# Editing an antibody Fv against a sulfur relay protein

The target was a TusE/DsrC/DsvC family sulfur relay protein from Thermanaerosceptrum fracticalcis, possibly a single domain of it. Its site was mostly helical, mixing aromatic and charged side chains. Structures and binding outcomes were all computed, and none was measured.

Target: MAMARMDREGYLVDWSEWDEEVAQVLARDEGIEHLTEKHWLVISFIRNYYEDFQQIPSLRKICTHTGLNTLEIYRLFPSGPVRGPCRIAGLSSLSGC

Starting Fv: VH: QVQLVQSGAEVKKPGSSVKVSCKASGGTSDLQAISWVRQAPGQGLEWMGGIVLTIGTANYAQKFQGRVTITADESTSTAYMELSSLRSEDTAVYYCARLSFINRELDFWGQGTLVTVSS VL: DIQMTQSPSSLSASVGDRVTITCRASQSVLFFLNWYQQKPGKAPKLLIYAASNLQSGVPSRFSGSGSGTDFTLTISSLQPEDFATYYCQQNYKKPLTFGQGTKVEIK

Predicted starting complex, target first:
């Protein structure tokens, strides 16, 4: 049985264990009942960017490439427009969250 | 508007290599990625891999791991795809296409390069 | 790898007909599904991105719907210039994968 492991700060321990179910668990812990298309656009951009650059994108890059403004991203991710979606994307403070 | 222009058609013997170029022009994004997609005669589309031009990091579909090398020259906005150990089944049109980071769609395509592998 | 299966493999239809092409993913790709049109001897052309969004310059008779594993491309009133092969493609995870294609013939 493989269950996704979280550290004591609530971050995913193993990036390779991330999937939709893990993302939904993290989202509920962040107070997000349902991940909408806009949520997934941000989360997927962050994962794609990190896969290619091994860095977290800035808020400006997130806005530019998703087409969402900063207010929209704050509404989507209450704990912060970068930290929230970064954690839900399976990244940690060690990745720069 | 982005344009992608590829090098010309090639005829190759089995066991040899081919290198196809793809020159991008008209792009202004700091996230510019090129993918390579092939299409055998009468067949569908197959993604081979891609590269981010600004940092030169390439990625490959597992099927092509070890046989394909994708590189880029950012100063000329040119990506290259080299396929080695060619076989008759590698006969195909090879396309380059720009990969959008917004929705990872292939929004601009090169004209295609026919590579024929025959003995 | 995520496998994409299109249906039908080919179809014939008359000008003015409503045409529906389906695409099924072997696992959820959320809404990360694109549609392409390819005419003989030409490179593919993007029609629909993110399941339902029309690419600039694409006629409004084209529409896309679906999410998760099941997606549909619809041509509301088929035109003579719509003779082509249509491909779906998921972009949720690498490797990016395409359906096998659906050839649309106009009679």
């Amino acid at each position: 049985m493989a269950m996704a492991r979280m550290d004591r700060e609530g971050y995913l321990v193993d990036w390779s264990e991330w999937d939709e179910e893990v993302a939904q668990v993290l989202a509920r812990d962040e107070g997000i009942e349902h991940l909408t298309e806009k949520h997934w656009l941000v989360i997927s951009f962050i994962r794609n960017y990190y896969e290619d650059f091994q860095q977290i994108p800035s808020l400006r890059k997130i806005c530019t490439h998703t087409g969402l403004n900063t207010l929209e991203i704050y509404r989507l991710f209450p704990s912060g427009p970068v930290r929230g979606p970064c954690r839900i994307a399976g990244l940690s403070s060690l990745s720069g969250c | 508007q982005v344009q992608l222009v590829q090098s010309g058609a090639e005829v190759k013997k089995p066991g040899s290599s081919v290198k196809v170029s793809c020159k991008a022009s008209g792009g202004t994004s700091d996230l510019q990625a090129i993918s390579w997609v092939r299409q055998a005669p009468g067949q569908g589309l197959e993604w081979m891999g891609g590269i981010v031009l600004t940092i030169g990091t390439a990625n490959y579909a597992q099927k092509f791991q070890g046989r394909v090398t994708i590189t880029a020259d950012e100063s000329t906005s040119t990506a290259y795809m080299e396929l080695s150990s060619l076989r008759s089944e590698d006969t195909a049109v090879y396309y380059c296409a720009r990969l959008s980071f917004i929705n990872r769609e292939l929004d601009f395509w090169g004209q295609g390069t026919l590579v024929t592998v025959s003995s | 790898d995520i496998q994409m299966t299109q249906s039908p493999s080919s179809l014939s239809a008359s000008v003015g007909d409503r045409v529906t092409i389906t695409c099924r993913a072997s696992q959820s790709v959320l809404f990360f599904l694109n549609w392409y049109q390819q005419k003989p001897g030409k490179a593919p052309k993007l029609l629909i991105y993110a399941a339902s969004n029309l690419q600039s310059g694409v006629p409004s008779r084209f529409s896309g719907s679906g999410s998760g594993t099941d997606f549909t491309l619809t041509i509301s009133s088929l035109q003579p210039e719509d003779f082509a092969t249509y491909y779906c493609q998921q972009n949720y995870k690498k490797p990016l994968t395409f359906g096998q294609g659906t050839k649309v013939e106009i009679k």

Residues are numbered sequentially along each chain. Each trial was built on and compared with the best design so far, called the reference.

## Trial 1: isoleucine in place of heavy-chain Asp30, glycine in place of heavy-chain Phe101, serine in place of light-chain Lys94

These edits compromised predicted affinity and were discarded. Asp30 and Lys94 had formed salt bridges with target Lys61 and Asp52, respectively, while Phe101 lay against target Phe45, Asp52 and Phe53. The variant could not be placed reliably, perhaps because two charges and a large nonpolar surface disappeared together.

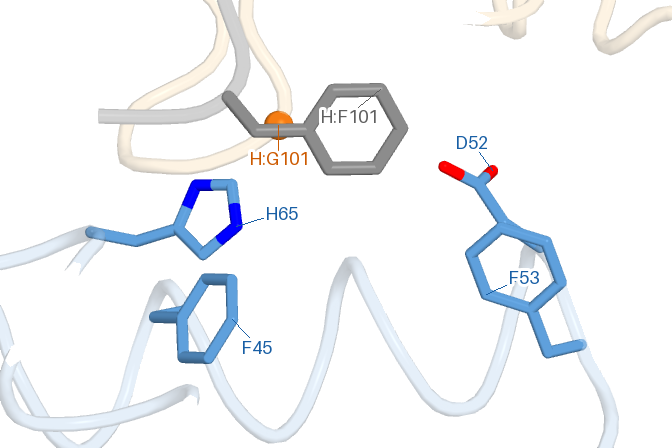
Glycine (new, orange) in place of heavy-chain Phe101 (old, gray), with target Phe45, Asp52, Phe53 and His65 (blue). Each close-up shows one of several predicted models, with close polar atoms joined by dashes; the text follows the consensus of the predictions, so the two can differ.

## Trial 2: arginine in place of heavy-chain Thr57

Predicted affinity after this edit stood above that of the reference, and it was kept. In CDR-H2, threonine had only grazed target Asp52. The longer arginine rested against that residue and hydrogen-bonded to its backbone, plausibly suiting this acidic patch.

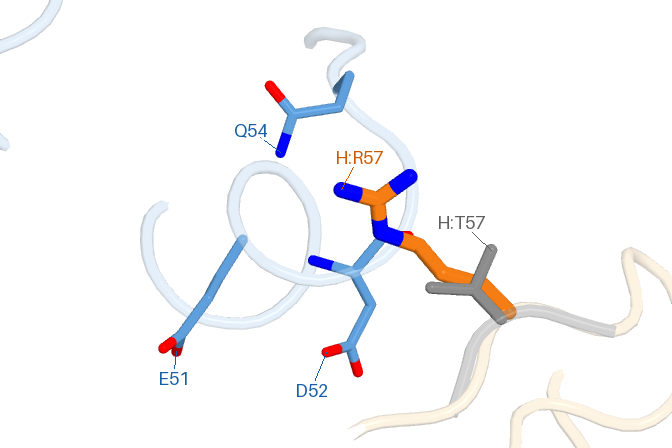
Arginine in place of heavy-chain Thr57, with target Glu51, Asp52 and Gln54.

## Trial 3: tyrosine, leucine and asparagine in place of heavy-chain Ile102, Asn103 and Arg104

This CDR-H3 variant was modelled as a much weaker binder and was dropped. Ile102 had contacted target His65 and Thr66, and Asn103 had brushed Leu41. Arg104 had hydrogen-bonded to the target's Asn48 backbone and paired with Glu51 and Asp52. No dependable complex emerged, leaving the cause unresolved.

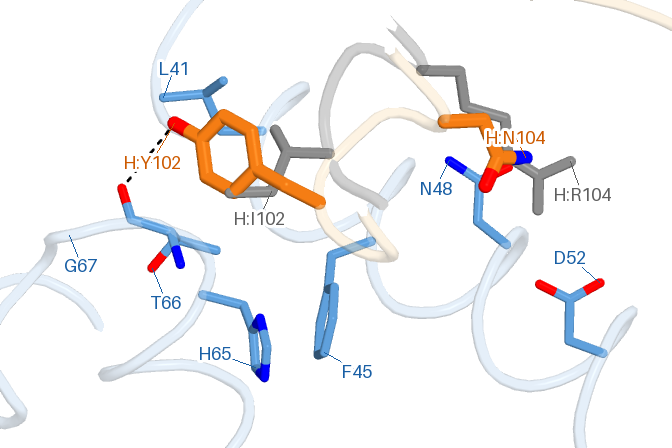
Tyrosine and asparagine in place of heavy-chain Ile102 and Arg104, with target Leu41, Phe45, Asn48, Asp52, His65 and Thr66.

## Trial 4: tyrosine in place of heavy-chain Leu31, leucine in place of heavy-chain Phe101, aspartate in place of light-chain Lys94

These edits severely undermined the predicted interaction and were rejected. Leu31 had nestled among target Phe45, Tyr49, Phe53 and His65, and Phe101 shared both phenylalanines. Lys94 had paired with target Asp52, which could repel an aspartate, but the variant's position was too uncertain to confirm this.

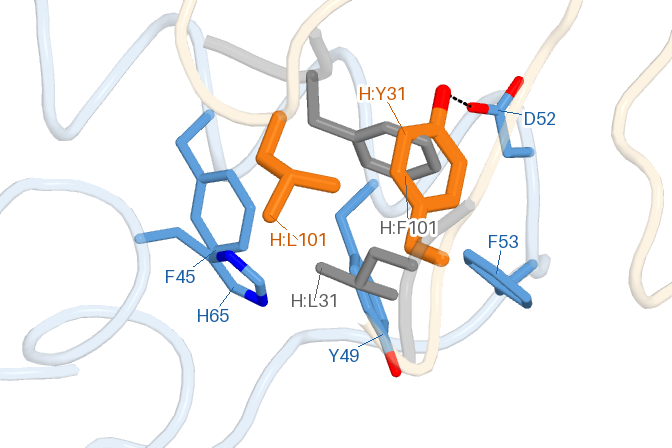
Tyrosine and leucine in place of heavy-chain Leu31 and Phe101, with target Phe45, Tyr49, Asp52, Phe53 and His65.

## Trial 5: isoleucine, valine and glutamine in place of heavy-chain Thr28, Phe101 and Arg104

After these edits, the Fv was expected to bind far more loosely, so the reference stayed. Thr28 had made no lasting contact, whereas Phe101 had met the target's aromatic patch and Arg104 its acidic pair. Without a trustworthy model of the complex, no single edit could be blamed.

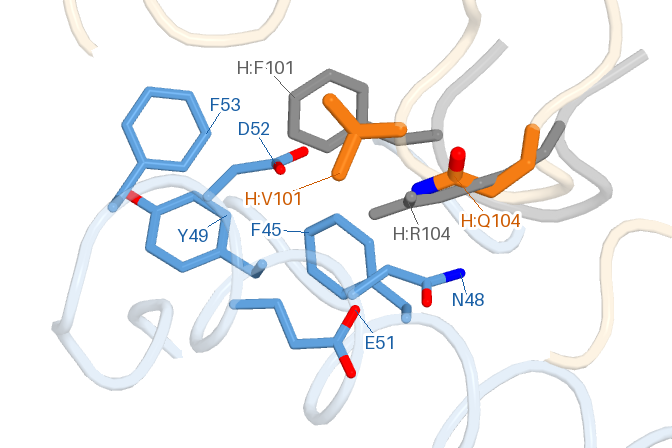
Valine and glutamine in place of heavy-chain Phe101 and Arg104, with target Phe45, Asn48, Tyr49, Glu51, Asp52 and Phe53.

## Trial 6: valine and leucine in place of heavy-chain Phe101 and Ile102, phenylalanine in place of light-chain Tyr92

Predicted affinity improved with these edits, and all were retained. Val101 lost target Phe53 but kept Phe45 and a backbone hydrogen bond to Asn48. Leu102 exchanged target His65 for Phe45 while keeping Thr66. Phe92 settled against target Trp18, which tyrosine had only skimmed, and light-chain Phe32 gained contact with Trp40. Better nonpolar fit may explain the combined gain.

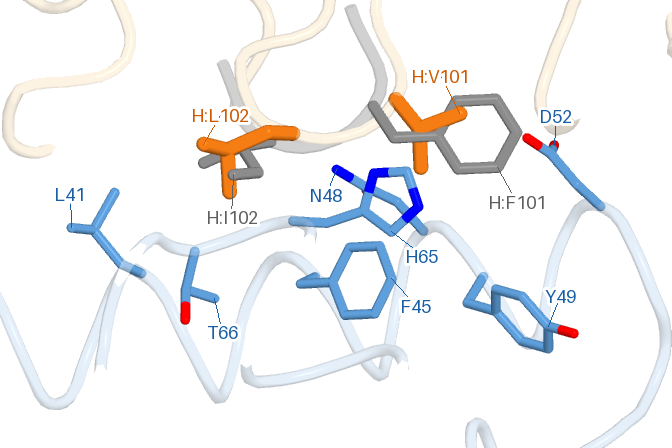
Valine and leucine in place of heavy-chain Phe101 and Ile102, with target Leu41, Phe45, Asn48, Tyr49, Asp52, His65 and Thr66.

## Trial 7: isoleucine in place of heavy-chain Ala33

Modelled affinity rose above that of the reference, and the edit was carried forward. Alanine in CDR-H1 had made no steady contact, but isoleucine reached target Asp52. Filling that space apparently outweighed a lost hydrogen bond between heavy-chain Arg104 and target Asn48.

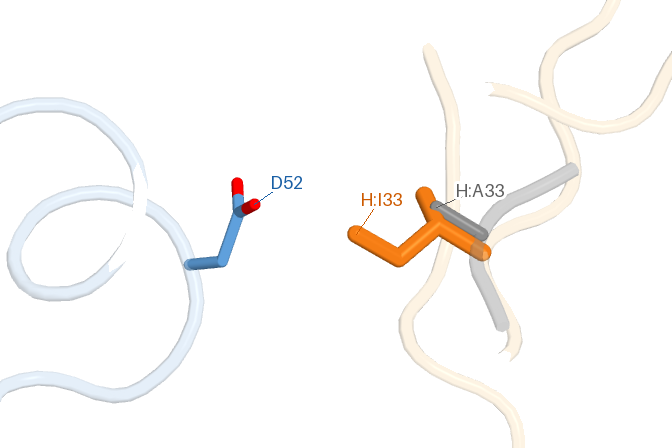
Isoleucine in place of heavy-chain Ala33, with target Asp52.

## Trial 8: isoleucine and glutamate in place of heavy-chain Leu31 and Arg57, serine in place of light-chain Phe31

This variant was predicted to be by far the weaker binder and was set aside. Heavy-chain position 31 lost target Phe45, Phe53 and His65, and light-chain position 31 lost Glu37, Trp40 and Leu41. Glu57 gave up arginine's hydrogen bond to the target's Glu51 backbone and hardly reached Asp52. Heavy-chain Asp30 also lost its salt bridge. Reduced packing and charge repulsion may both have contributed.

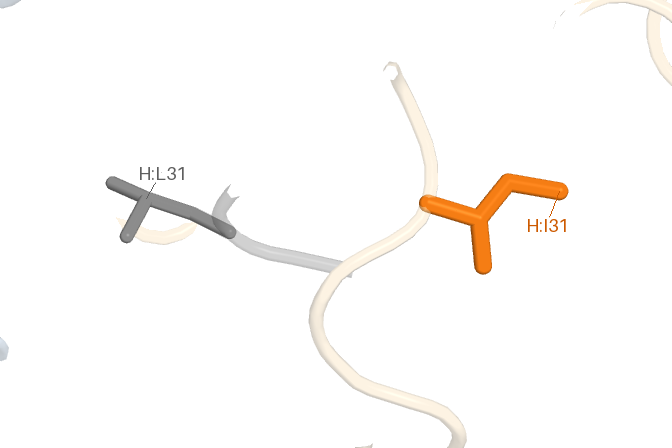
Isoleucine in place of heavy-chain Leu31, with the old binder overlaid on the new pose and no target residue near enough to draw.

## Trial 9: asparagine and threonine in place of heavy-chain Asp30 and Arg57, arginine in place of light-chain Lys94

These edits left the predicted interaction essentially undisturbed and were not adopted. Asn30 lost the salt bridge to target Lys61, Thr57 lost the hydrogen bond to Glu51, and some heavy-chain packing lapsed. Possibly in compensation, Arg94 paired with target Glu51 as well as Asp52, and heavy-chain Arg104 regained its bond to Asn48.

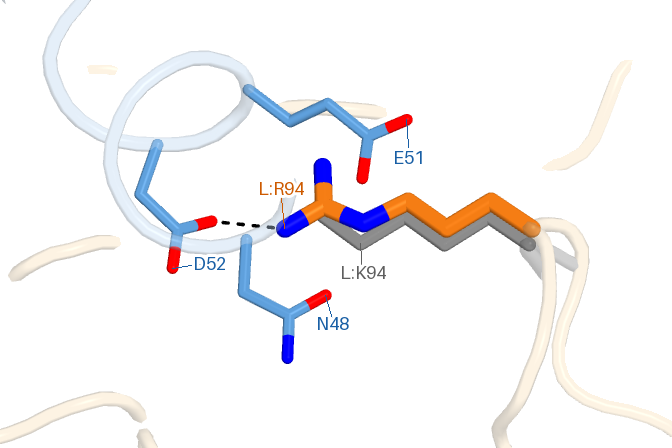
Arginine in place of light-chain Lys94, with target Asn48, Glu51 and Asp52.

## Trial 10: isoleucine in place of light-chain Leu30

With this CDR-L1 edit, the Fv was expected to bind tighter and became the reference. Both side chains lay against target Glu20 and Trp40, while light-chain Ser28 gained packing against Glu20. Isoleucine's different branching may have seated the loop better.

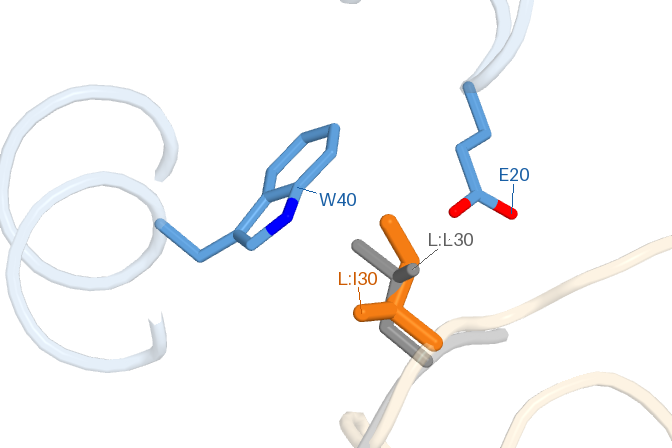
Isoleucine in place of light-chain Leu30, with target Glu20 and Trp40.

## Trial 11: histidine in place of heavy-chain Leu31

Predicted affinity was about unaltered, and leucine stayed. Histidine kept target Phe53 and His65 but lost Phe45 and Tyr49, suggesting some tolerance for a more polar ring here.

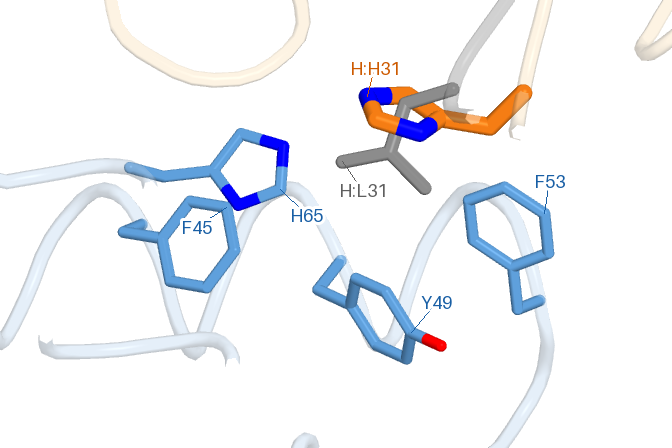
Histidine in place of heavy-chain Leu31, with target Phe45, Tyr49, Phe53 and His65.

## Trial 12: glycine and phenylalanine in place of heavy-chain Ser100 and Asn103, leucine in place of light-chain Lys93

Computed affinity after these edits exceeded that of the reference, and all were kept. Position 100 had no steady contact either way. Phe103 pressed against target Leu41, which asparagine had scarcely met. Leu93 traded hydrogen bonds to the target's Ser16 and Trp18 backbone for packing against Trp18. The added nonpolar contact perhaps outweighed losing light-chain Lys94's salt bridge and Ser28's packing.

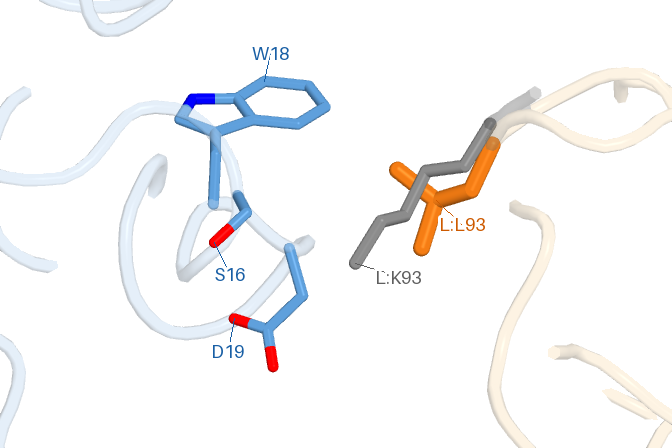
Leucine in place of light-chain Lys93, with target Ser16, Trp18 and Asp19.

## Trial 13: phenylalanine in place of heavy-chain Leu106

This variant was modelled as neither stronger nor weaker, and the reference stood. Neither side chain engaged the target steadily, although light-chain Lys94 gained contact with target Glu51.

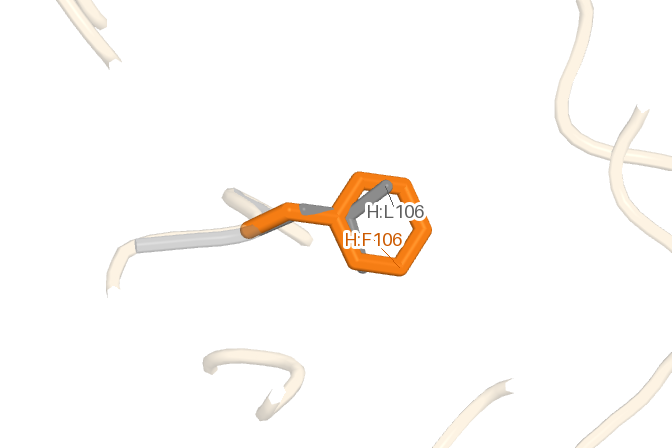
Phenylalanine in place of heavy-chain Leu106, with no target residue near enough to draw.

## Trial 14: glutamine and phenylalanine in place of heavy-chain Arg104 and Leu106, glycine in place of light-chain Asn91

These edits reinforced the predicted interaction and were retained. Gln104 stayed against target Asn48 but surrendered arginine's hydrogen bond and its salt bridges to Glu51 and Asp52. Gly91 newly grazed Asn48, and Phe106 made no steady contact. Heavy-chain Asn59 gained a hydrogen bond to target Asp52 and Val101 reached Asn48 and Tyr49, while light-chain Phe92 lost Asp19 and Glu20.

Smaller residues may have allowed closer seating around Asn48. Val101 and Gln104 now coexisted, so the loss in trial 5 probably depended on heavy-chain Ile28 or the earlier surroundings.

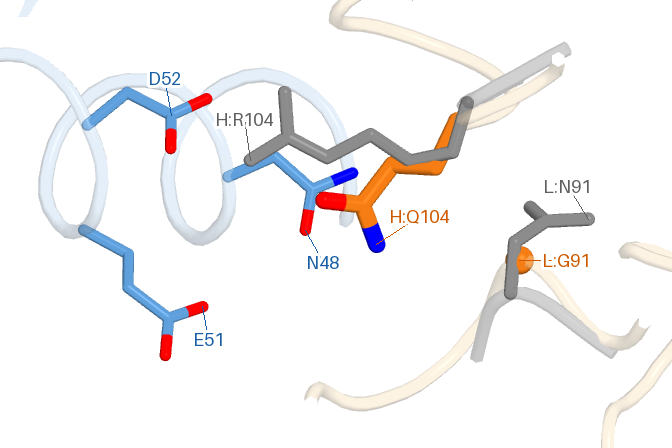
Glutamine in place of heavy-chain Arg104 and glycine in place of light-chain Asn91, with target Asn48, Glu51 and Asp52.

## Trial 15: threonine in place of heavy-chain Arg57

After this reversal, the Fv was expected to bind about as before, and arginine stayed. Threonine lost the hydrogen bond to the target's Glu51 backbone but kept the one to Asp52 and the contact with Gln54. Heavy-chain Ile33 gained target Phe53, and Gln104 hydrogen-bonded to Asn48. Arginine's earlier advantage evidently depended on context.

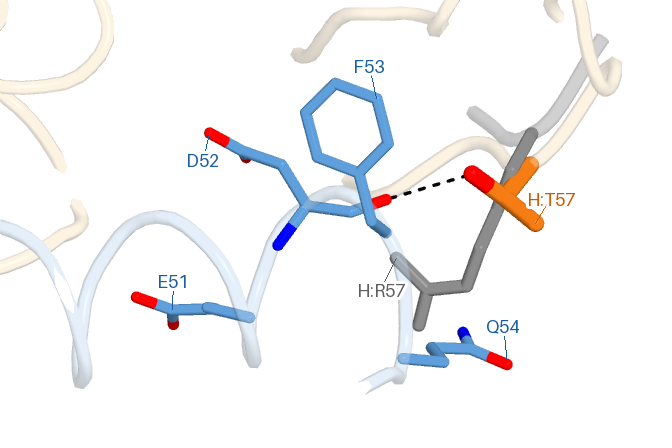
Threonine in place of heavy-chain Arg57, with target Glu51, Asp52, Phe53 and Gln54.

## The final design and the target's preferences

The best design came from trial 14 and carried the edits of trials 2, 6, 7, 10, 12 and 14. It was predicted to bind far better than the start, with a confidently modelled interface.

Final Fv: VH: QVQLVQSGAEVKKPGSSVKVSCKASGGTSDLQIISWVRQAPGQGLEWMGGIVLTIGRANYAQKFQGRVTITADESTSTAYMELSSLRSEDTAVYYCARLGVLFQEFDFWGQGTLVTVSS VL: DIQMTQSPSSLSASVGDRVTITCRASQSVIFFLNWYQQKPGKAPKLLIYAASNLQSGVPSRFSGSGSGTDFTLTISSLQPEDFATYYCQQGFLKPLTFGQGTKVEIK

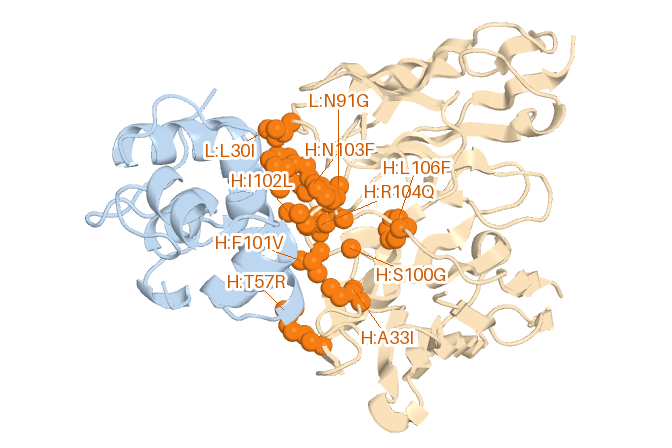
The final complex, with the target pale blue, the binder pale orange and side chains differing from the start as orange spheres.

The predictions favored nonpolar coverage of two regions. Heavy-chain Leu31, Val52, Ile55, Val101, Leu102 and Phe103 covered the surface formed by target Leu41, Phe45, Tyr49, Phe53 and His65. Light-chain Ile30, Phe31, Phe32, Phe92 and Leu93 covered target Trp18 and Trp40.

Around target Glu51 and Asp52, they favored hydrogen-bond donors at heavy-chain 57 and 59, a positive residue at light-chain 94, and isoleucine's bulk at heavy-chain 33. Target Asn48 took backbone hydrogen bonds from heavy-chain 101 and 102, with neutral glutamine sufficing at 104. Heavy-chain Asp30 paired with target Lys61 but appeared replaceable.

They disfavored combinations that put acidic residues near the target's acidic pair, or that cut heavy-chain 101 to glycine or light-chain 31 to serine, although none of those edits was tested alone.